The target was the RRM domain of the U1 small nuclear ribonucleoprotein 70 kDa from Dictyostelium discoideum.

Target sequence: KTIFVSRISYKTTQQKLEFEFGQFGPIKSLFLVKDSNNPEKHTGYAFIEFERERDMKAAYKQADGMKIDDRRIVVDIERG

Starting antibody Fv, with its heavy chain (HC) and light chain (LC) each numbered sequentially: VH: QVQLQESGPGLVKPSQTLSLTCSFSGFSLTDPRALDGWIRQPSGKGLEWLAYIDQYDMKFYNPSLKSRLTISKDTSKNQVSLKITSVTAADTAVYFCARDEDLIIVYWGQGTLVTVSS VL: DIQMTQSTSSLSASVGDRVTITCRASQRIEWGLAWYQQKPGKAVKLLIYYISNLQSGVPSRFSGSGSGTDYTLTISSLQQEDFATYFCQQRRGFTLTFGQGTKLEIK

Predicted complex (target, then binder):
Amino acid sequence: KTIFVSRISYKTTQQKLEFEFGQFGPIKSLFLVKDSNNPEKHTGYAFIEFERERDMKAAYKQADGMKIDDRRIVVDIERG
Amino acid sequence: QVQLQESGPGLVKPSQTLSLTCSFSGFSLTDPRALDGWIRQPSGKGLEWLAYIDQYDMKFYNPSLKSRLTISKDTSKNQVSLKITSVTAADTAVYFCARDEDLIIVYWGQGTLVTVSS
Amino acid sequence: DIQMTQSTSSLSASVGDRVTITCRASQRIEWGLAWYQQKPGKAVKLLIYYISNLQSGVPSRFSGSGSGTDYTLTISSLQQEDFATYFCQQRRGFTLTFGQGTKLEIK
Repeated sequence: KTIFVSRISYKTTQQKLEFEFGQFGPIKSLFLVKDSNNPEKHTGYAFIEFERERDMKAAYKQADGMKIDDRRIVVDIERG
Repeated sequence: QVQLQESGPGLVKPSQTLSLTCSFSGFSLTDPRALDGWIRQPSGKGLEWLAYIDQYDMKFYNPSLKSRLTISKDTSKNQVSLKITSVTAADTAVYFCARDEDLIIVYWGQGTLVTVSS
Repeated sequence: DIQMTQSTSSLSASVGDRVTITCRASQRIEWGLAWYQQKPGKAVKLLIYYISNLQSGVPSRFSGSGSGTDYTLTISSLQQEDFATYFCQQRRGFTLTFGQGTKLEIK
């Protein structure tokens, strides 16, 4: 039930991501990966787990290539 | 002026590891918006994307080949490298390095031929 | 994976002709369709990105169009320098797949 989001603008906050992706359904967890060399910034990568698999699939299908803060993001399914 | 230059072994024997290096000039490998990586083309066939890497060492591999691929970056030398293990004749191809900017492959190298043969 | 098919492997045309090269996807493409030009001994060149956007420095005689599974690259008036192989590429997430190419020969 987890998507991998990348190329997120450095201006984009976790709150913004929760708002944008919460529109597909309830989010169980969202992990915005921090820059280890500058913890005040993120790397542009996030893992978003939805409560329901149906909502994860909708986000996967519809959110890839969407613009957030003027930057086109990439959405893929987390794969083992 | 941006340039990408591939370097490879030319000839590799089956079952060995193929190693390729791409040298970048005219820009830095620390651009957080760029993905650098590799695409190959077997003779007379289509192109196949292999792998990308970014400044945070995030690595993205073609799922069908992931178990045999390793991509790495040396920012001090402005180089990106690819290793392919357990090669066979099917790995004979021209190998291109490439830079993806904003989800668009903007820059390609000239390509280097690698032949897998006994 | 989305497979891209270019049904025509080789196409002949004369200078001045309008040329159309087609690409079909095995699934609908949302945004990530591009066209490239490949000439022997030269780096591959991006022509069209995001289906219809012309890359900077590419002549306006090149255009891209399409939707769903069917996409085209059009050269409105073929020039001598347009002799090359043309291929489409789609992106879904981080996965890239390419068509096998259409070689354009000028008579």

All structures were predicted, and every effect on binding was estimated from those models rather than measured.

## Candidate 1: LC Phe94Asn

LC Phe94Asn, in CDR-L3, scored above the starting design and became the template, the design on which further changes were made. The phenylalanine had rested against target Phe4, Ser6 and Val74. Asparagine instead hydrogen-bonded to target Ser6 and Asp76, also engaging Asp76 through its backbone, which suggested that this spot suited a small polar group. Elsewhere, HC Asp100 and HC Asp102 gained salt bridges to target Arg7 and Arg71, respectively.

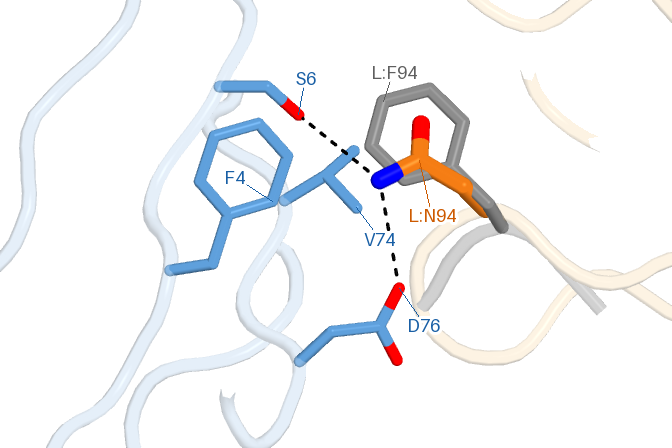
LC Phe94Asn, with the old side chain in gray, the new one in orange, and target Phe4, Ser6, Val74 and Asp76 in blue. Dashes in these pictures mark polar contacts in a single prediction; the description keeps to bonds found in a majority of the models.

## Candidate 2: HC Tyr56Phe

With HC Tyr56Phe in CDR-H2, the candidate scored about level with the template, which kept its tyrosine. Removing the hydroxyl cost a hydrogen bond to target Asp35, but the ring still lay against target Asp35 and Thr43. That bond apparently contributed little.

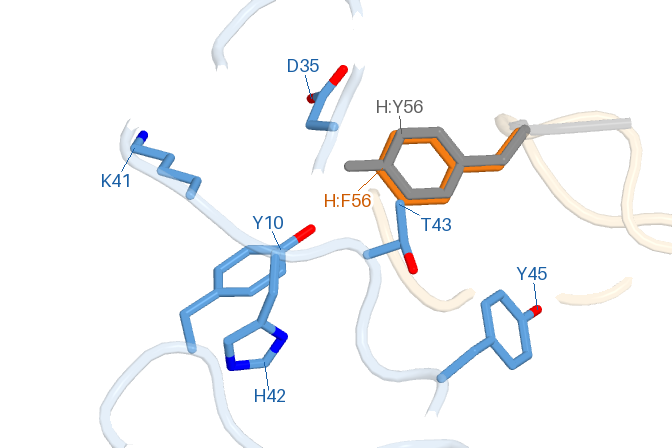
HC Tyr56Phe beside target Tyr10, Asp35, Thr43 and Tyr45.

## Candidate 3: LC Gly93Lys

The CDR-L3 change LC Gly93Lys scored below the template. Lysine kept glycine's backbone hydrogen bond to target Asp64, touched target Tyr60 and Asp64, and bonded to the Tyr60 backbone. However, LC Arg92 stopped resting against target Tyr60, LC Trp31 lost a hydrogen bond to target Asp64, and HC Phe60 left target Tyr45. The long side chain may have made its contacts at its neighbors' expense.

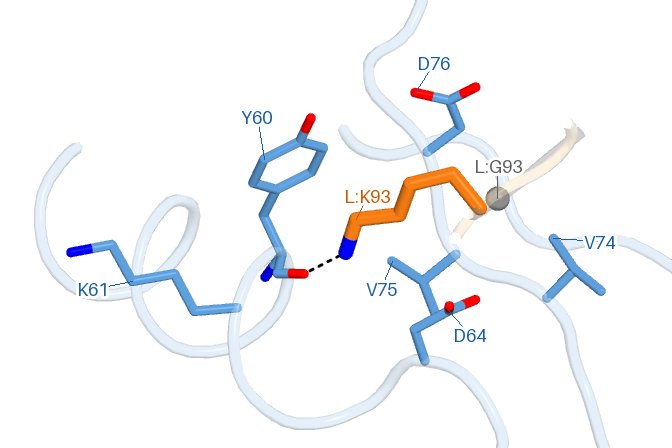
LC Gly93Lys with target Tyr60, Lys61 and Asp64.

## Candidate 4: HC Asp100Gly

HC Asp100Gly, in CDR-H3, came in below the template. The aspartate had formed a salt bridge with target Arg7, whereas glycine made no lasting contact. HC Asp102 took up Arg7 and LC Arg91 paired with target Asp64, but HC Leu103 left target Arg72, and LC Trp31 and LC Gly93 lost hydrogen bonds to Asp64. A more flexible loop may have unsettled the surrounding interface.

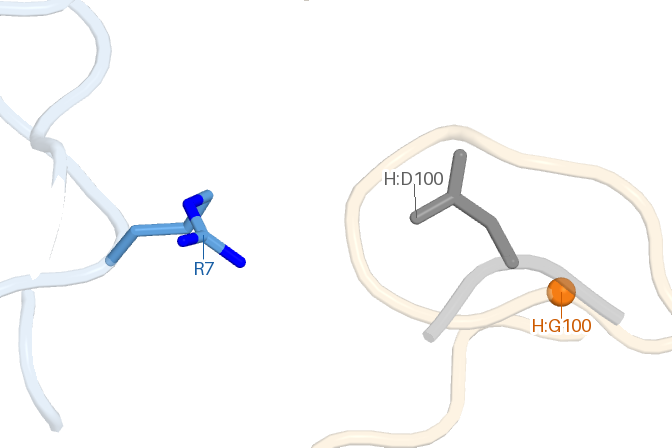
HC Asp100Gly near target Arg7.

## Candidate 5: LC Arg92Asp

Reversing a CDR-L3 charge with LC Arg92Asp put the candidate below the template. Arginine had lain along target Tyr60 and Asp64, formed a salt bridge with Asp64, and hydrogen-bonded to the backbones of target Tyr60 and Val75. Aspartate managed only a hydrogen bond to Tyr60, and the LC Gly93 bond to Asp64 disappeared. A short acid probably lacked both the reach and the charge for this site.

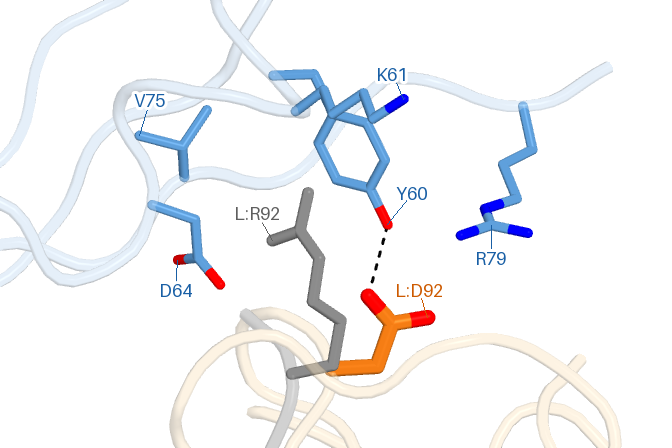
LC Arg92Asp among target Tyr60, Asp64, Val75 and Arg79.

## Candidate 6: HC Met58Tyr

The candidate carrying HC Met58Tyr, in CDR-H2, scored below the template. Methionine had touched both Phe4 and Tyr45 on the target's strands, while tyrosine reached only Tyr45. A flexible hydrophobic chain seemed to fit these aromatic residues more readily than a rigid ring.

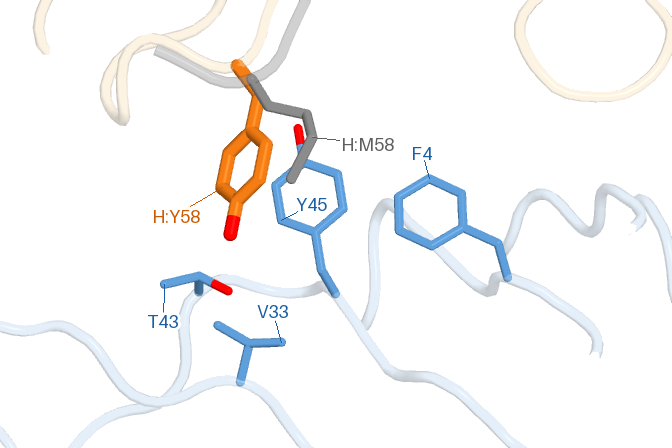
HC Met58Tyr with target Phe4, Val33, Thr43 and Tyr45.

## Candidate 7: HC Tyr56Thr

HC Tyr56Thr scored far below the template. Tyrosine had leaned on target Asp35 and Thr43 and hydrogen-bonded to Asp35, but the threonine variant could not be placed reliably on the target. Since phenylalanine had been tolerated here, loss of the aromatic ring was the likely cause.

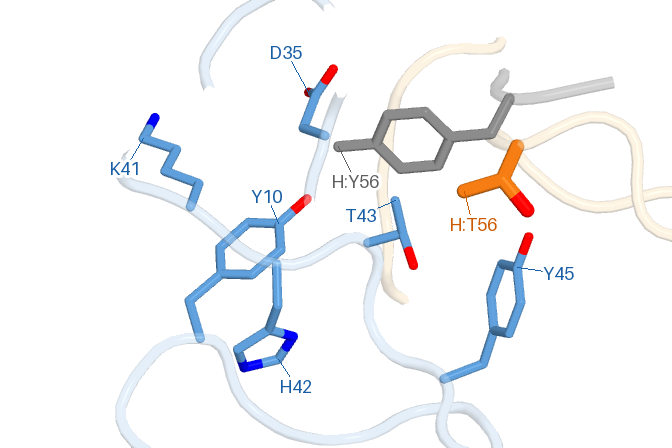
HC Tyr56Thr near target Tyr10, Asp35, Thr43 and Tyr45.

## Candidate 8: HC Asp102Glu

Lengthening a CDR-H3 acid with HC Asp102Glu left the candidate roughly even with the template, and the change was not kept. Both side chains formed a salt bridge with target Arg71, so the pairing appeared to tolerate an extra methylene group.

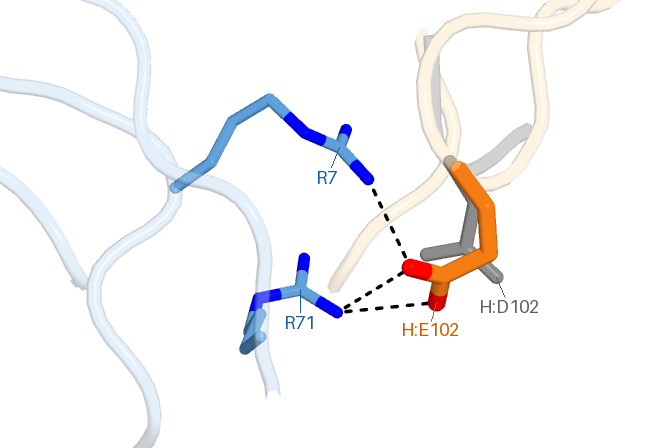
HC Asp102Glu beside target Arg7 and Arg71.

## Candidate 9: HC Pro32Arg

In CDR-H1, HC Pro32Arg dropped the candidate far below the template. Proline had sat against target Tyr10, and the arginine variant gave no dependable model of the complex. Lost loop rigidity or added positive charge near the target's arginines might have been responsible, but no contacts were available to tell.

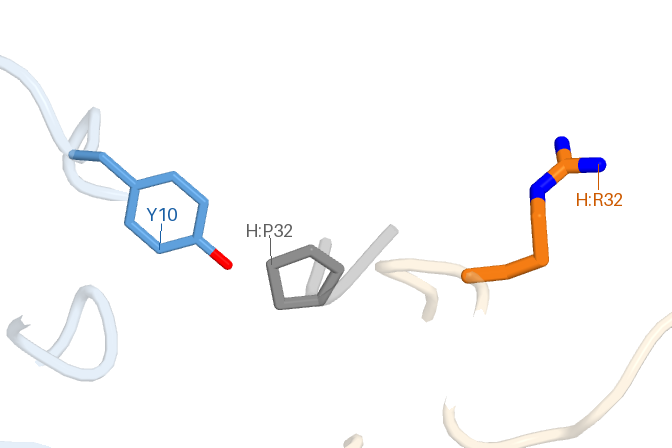
HC Pro32Arg, overlaid on the template's pose, with target Tyr10.

## Candidate 10: HC Phe60Trp

Enlarging a CDR-H2 ring through HC Phe60Trp gave a score below the template's. Phenylalanine had contacted target Phe4 and Tyr45, and tryptophan retained only Phe4. HC Tyr56 replaced HC Asp54 in nestling against Tyr45, while the HC Asp100 salt bridge to target Arg7 and the LC Asn94 backbone bond to target Asp76 were lost. The indole was probably too bulky to fit without shifting other residues.

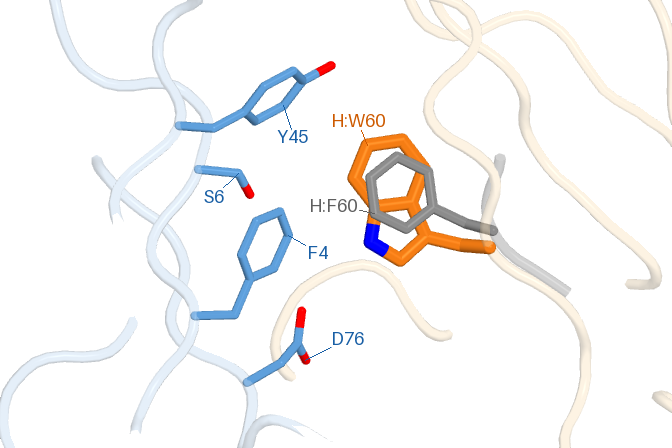
HC Phe60Trp among target Phe4, Ser6, Tyr45 and Asp76.

## Candidate 11: HC Asp102Tyr

HC Asp102Tyr landed far below the template. It removed the acid that had paired with target Arg71, and the resulting complex was too uncertain to interpret. Set beside the tolerated glutamate, this pointed to a need for negative charge, a lack of room for a ring, or both.

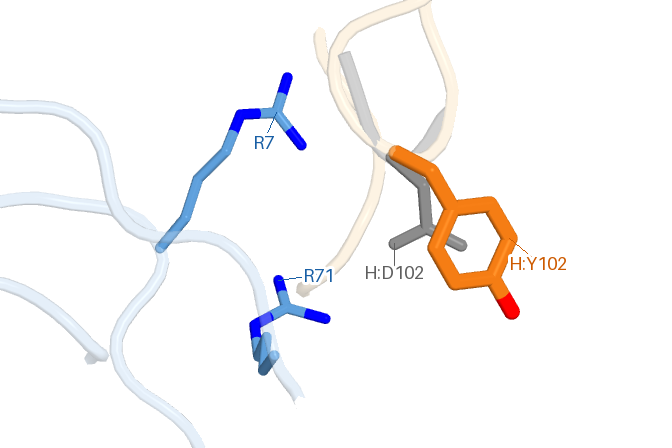
HC Asp102Tyr, superimposed on the template's pose, with target Arg7 and Arg71.

## Candidate 12: LC Arg92Trp

With LC Arg92Trp, the score fell far below the template's, and no trustworthy binding arrangement emerged. Tryptophan could not reproduce arginine's salt bridge to target Asp64 and was unlikely to match its bonds to the backbones of target Tyr60 and Val75. Together with the aspartate result, this argued for a long, positively charged hydrogen-bond donor.

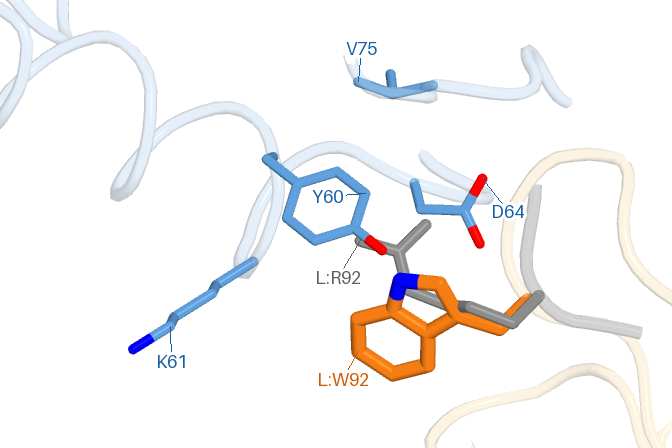
LC Arg92Trp beside target Tyr60, Lys61, Asp64 and Val75.

## Candidate 13: HC Arg33Trp

The CDR-H1 change HC Arg33Trp scored above the template and was carried forward alongside LC Asn94. Arginine had made a backbone hydrogen bond to target Arg7, but had also pressed its positive charge close to target Arg71. Tryptophan spread across target Arg7, Ile8, Tyr10, Gly44 and Arg71, and HC Gln55 gained a hydrogen bond to Tyr10. Relief of repulsion and broader contact plausibly both helped.

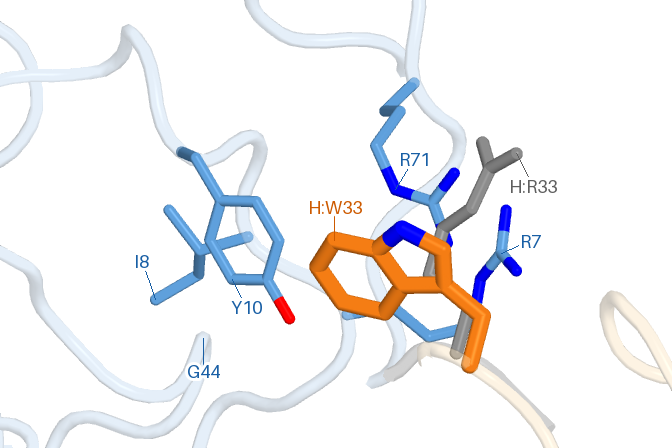
HC Arg33Trp with target Arg7, Ile8, Tyr10, Gly44 and Arg71.

## Candidate 14: HC Leu103Gly

Removing a CDR-H3 side chain with HC Leu103Gly sent the candidate far below the new template. Leucine had fitted against target Arg7, Arg72 and Val74, whereas glycine only grazed Arg7. The LC Gly93 backbone bond to target Asp64 also vanished. Leucine had probably covered the valine and the nonpolar stems of the arginines.

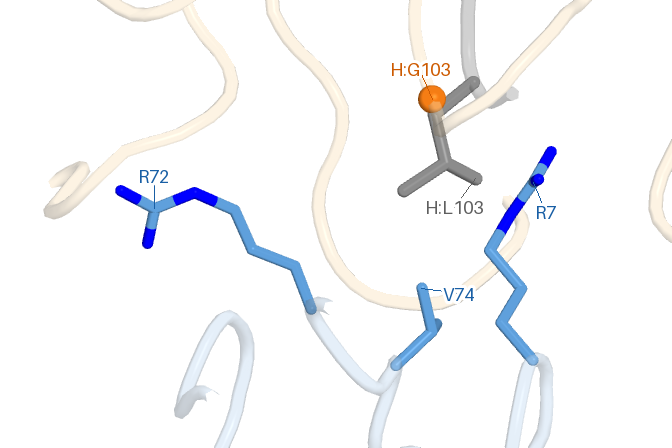
HC Leu103Gly among target Arg7, Arg72 and Val74.

## Candidate 15: LC Trp31Ala

LC Trp31Ala, in CDR-L1, scored far below the template. Tryptophan had covered target Asp64, Gly65, Arg72 and Val74 and hydrogen-bonded to Asp64, including its backbone. Alanine held no consistent contact. HC Phe60 also left target Tyr45, and bonds from LC Arg92 to target Val75 and LC Asn94 to target Ser6 broke, suggesting that the indole had steadied the wider interface.

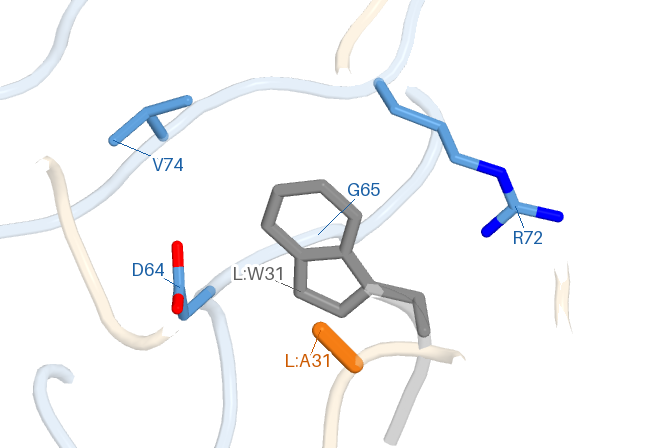
LC Trp31Ala near target Asp64, Gly65, Arg72 and Val74.

## Candidate 16: HC Asp54Trp

A score below the template's followed HC Asp54Trp in CDR-H2. Aspartate had touched and hydrogen-bonded to target Tyr45. Tryptophan instead met target Ser6, Arg7 and Gly44, and HC Gln55 bonded to the backbone of target Thr43. These gains apparently did not offset the losses, which extended to HC Phe60's contact with Tyr45 and to bonds from LC Trp31 to target Asp64 and LC Asn94 to target Ser6.

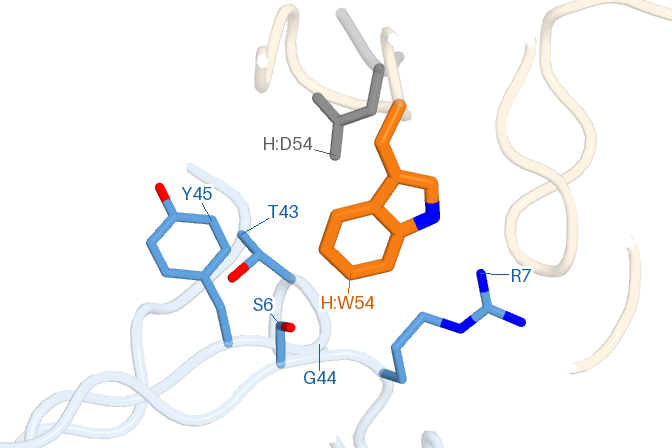
HC Asp54Trp with target Ser6, Arg7, Thr43, Gly44 and Tyr45.

## Candidate 17: HC Trp33Phe

HC Trp33Phe lifted the candidate above the template and was kept. Phenylalanine preserved tryptophan's contacts with target Arg7, Ile8, Tyr10 and Arg71, giving up only Gly44. The smaller ring may have fitted more easily, although the contacts alone did not explain the gain.

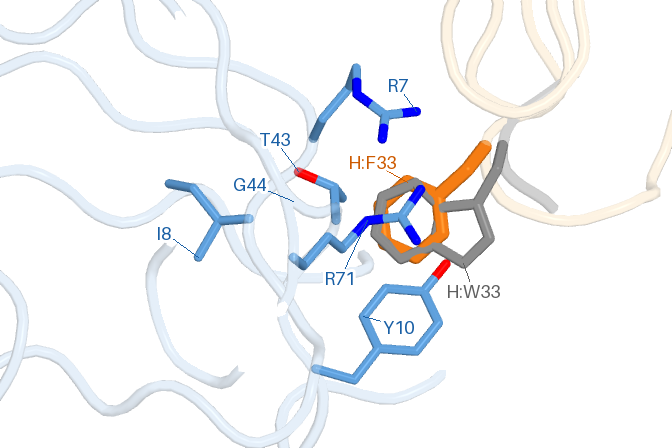
HC Trp33Phe beside target Arg7, Ile8, Tyr10, Gly44 and Arg71.

## The final design and the target's preferences

The best design was candidate 17, which combined LC Phe94Asn with a net HC Arg33Phe change. It scored far above the starting design, and its interface was predicted with confidence.

Final sequence: VH: QVQLQESGPGLVKPSQTLSLTCSFSGFSLTDPFALDGWIRQPSGKGLEWLAYIDQYDMKFYNPSLKSRLTISKDTSKNQVSLKITSVTAADTAVYFCARDEDLIIVYWGQGTLVTVSS VL: DIQMTQSTSSLSASVGDRVTITCRASQRIEWGLAWYQQKPGKAVKLLIYYISNLQSGVPSRFSGSGSGTDYTLTISSLQQEDFATYFCQQRRGNTLTFGQGTKLEIK

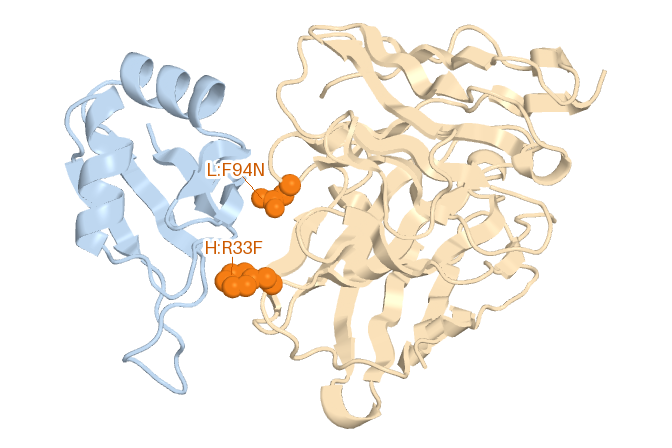
The whole final complex, with the target in pale blue, the binder in pale orange, and side chains that differ from the start as orange spheres.

On the heavy chain, the predictions favored an uncharged aromatic residue at position 33, phenylalanine over tryptophan, facing the target loops that bear Arg7, Tyr10 and Arg71. They also favored proline at HC 32, leucine at HC 103, and acids at HC 100 and 102 near the target's arginines. Those charge pairings shifted: in the final model HC Asp102 paired with target Arg7, and HC Asp100 made no steady contact. Around target Phe4 and Tyr45, the preferred residues were the small, polar HC Asp54 and the hydrophobic HC Met58 and Phe60, while either tyrosine or phenylalanine served at HC 56.

On the light chain, the predictions favored a broad ring at Trp31, a long cation at Arg92 and no side chain at Gly93, all gathered around target Asp64. LC Asn94 supplied a small polar partner for target Ser6 and Asp76.

Predicted binding suffered with arginine at HC 32 or 33, with the loss of charges that complemented the target's, and with the trimming of HC Tyr56, HC Leu103 or LC Trp31. Extra bulk at HC 54, 58 or 60 or at LC 93 was also disfavored, even where it created new contacts.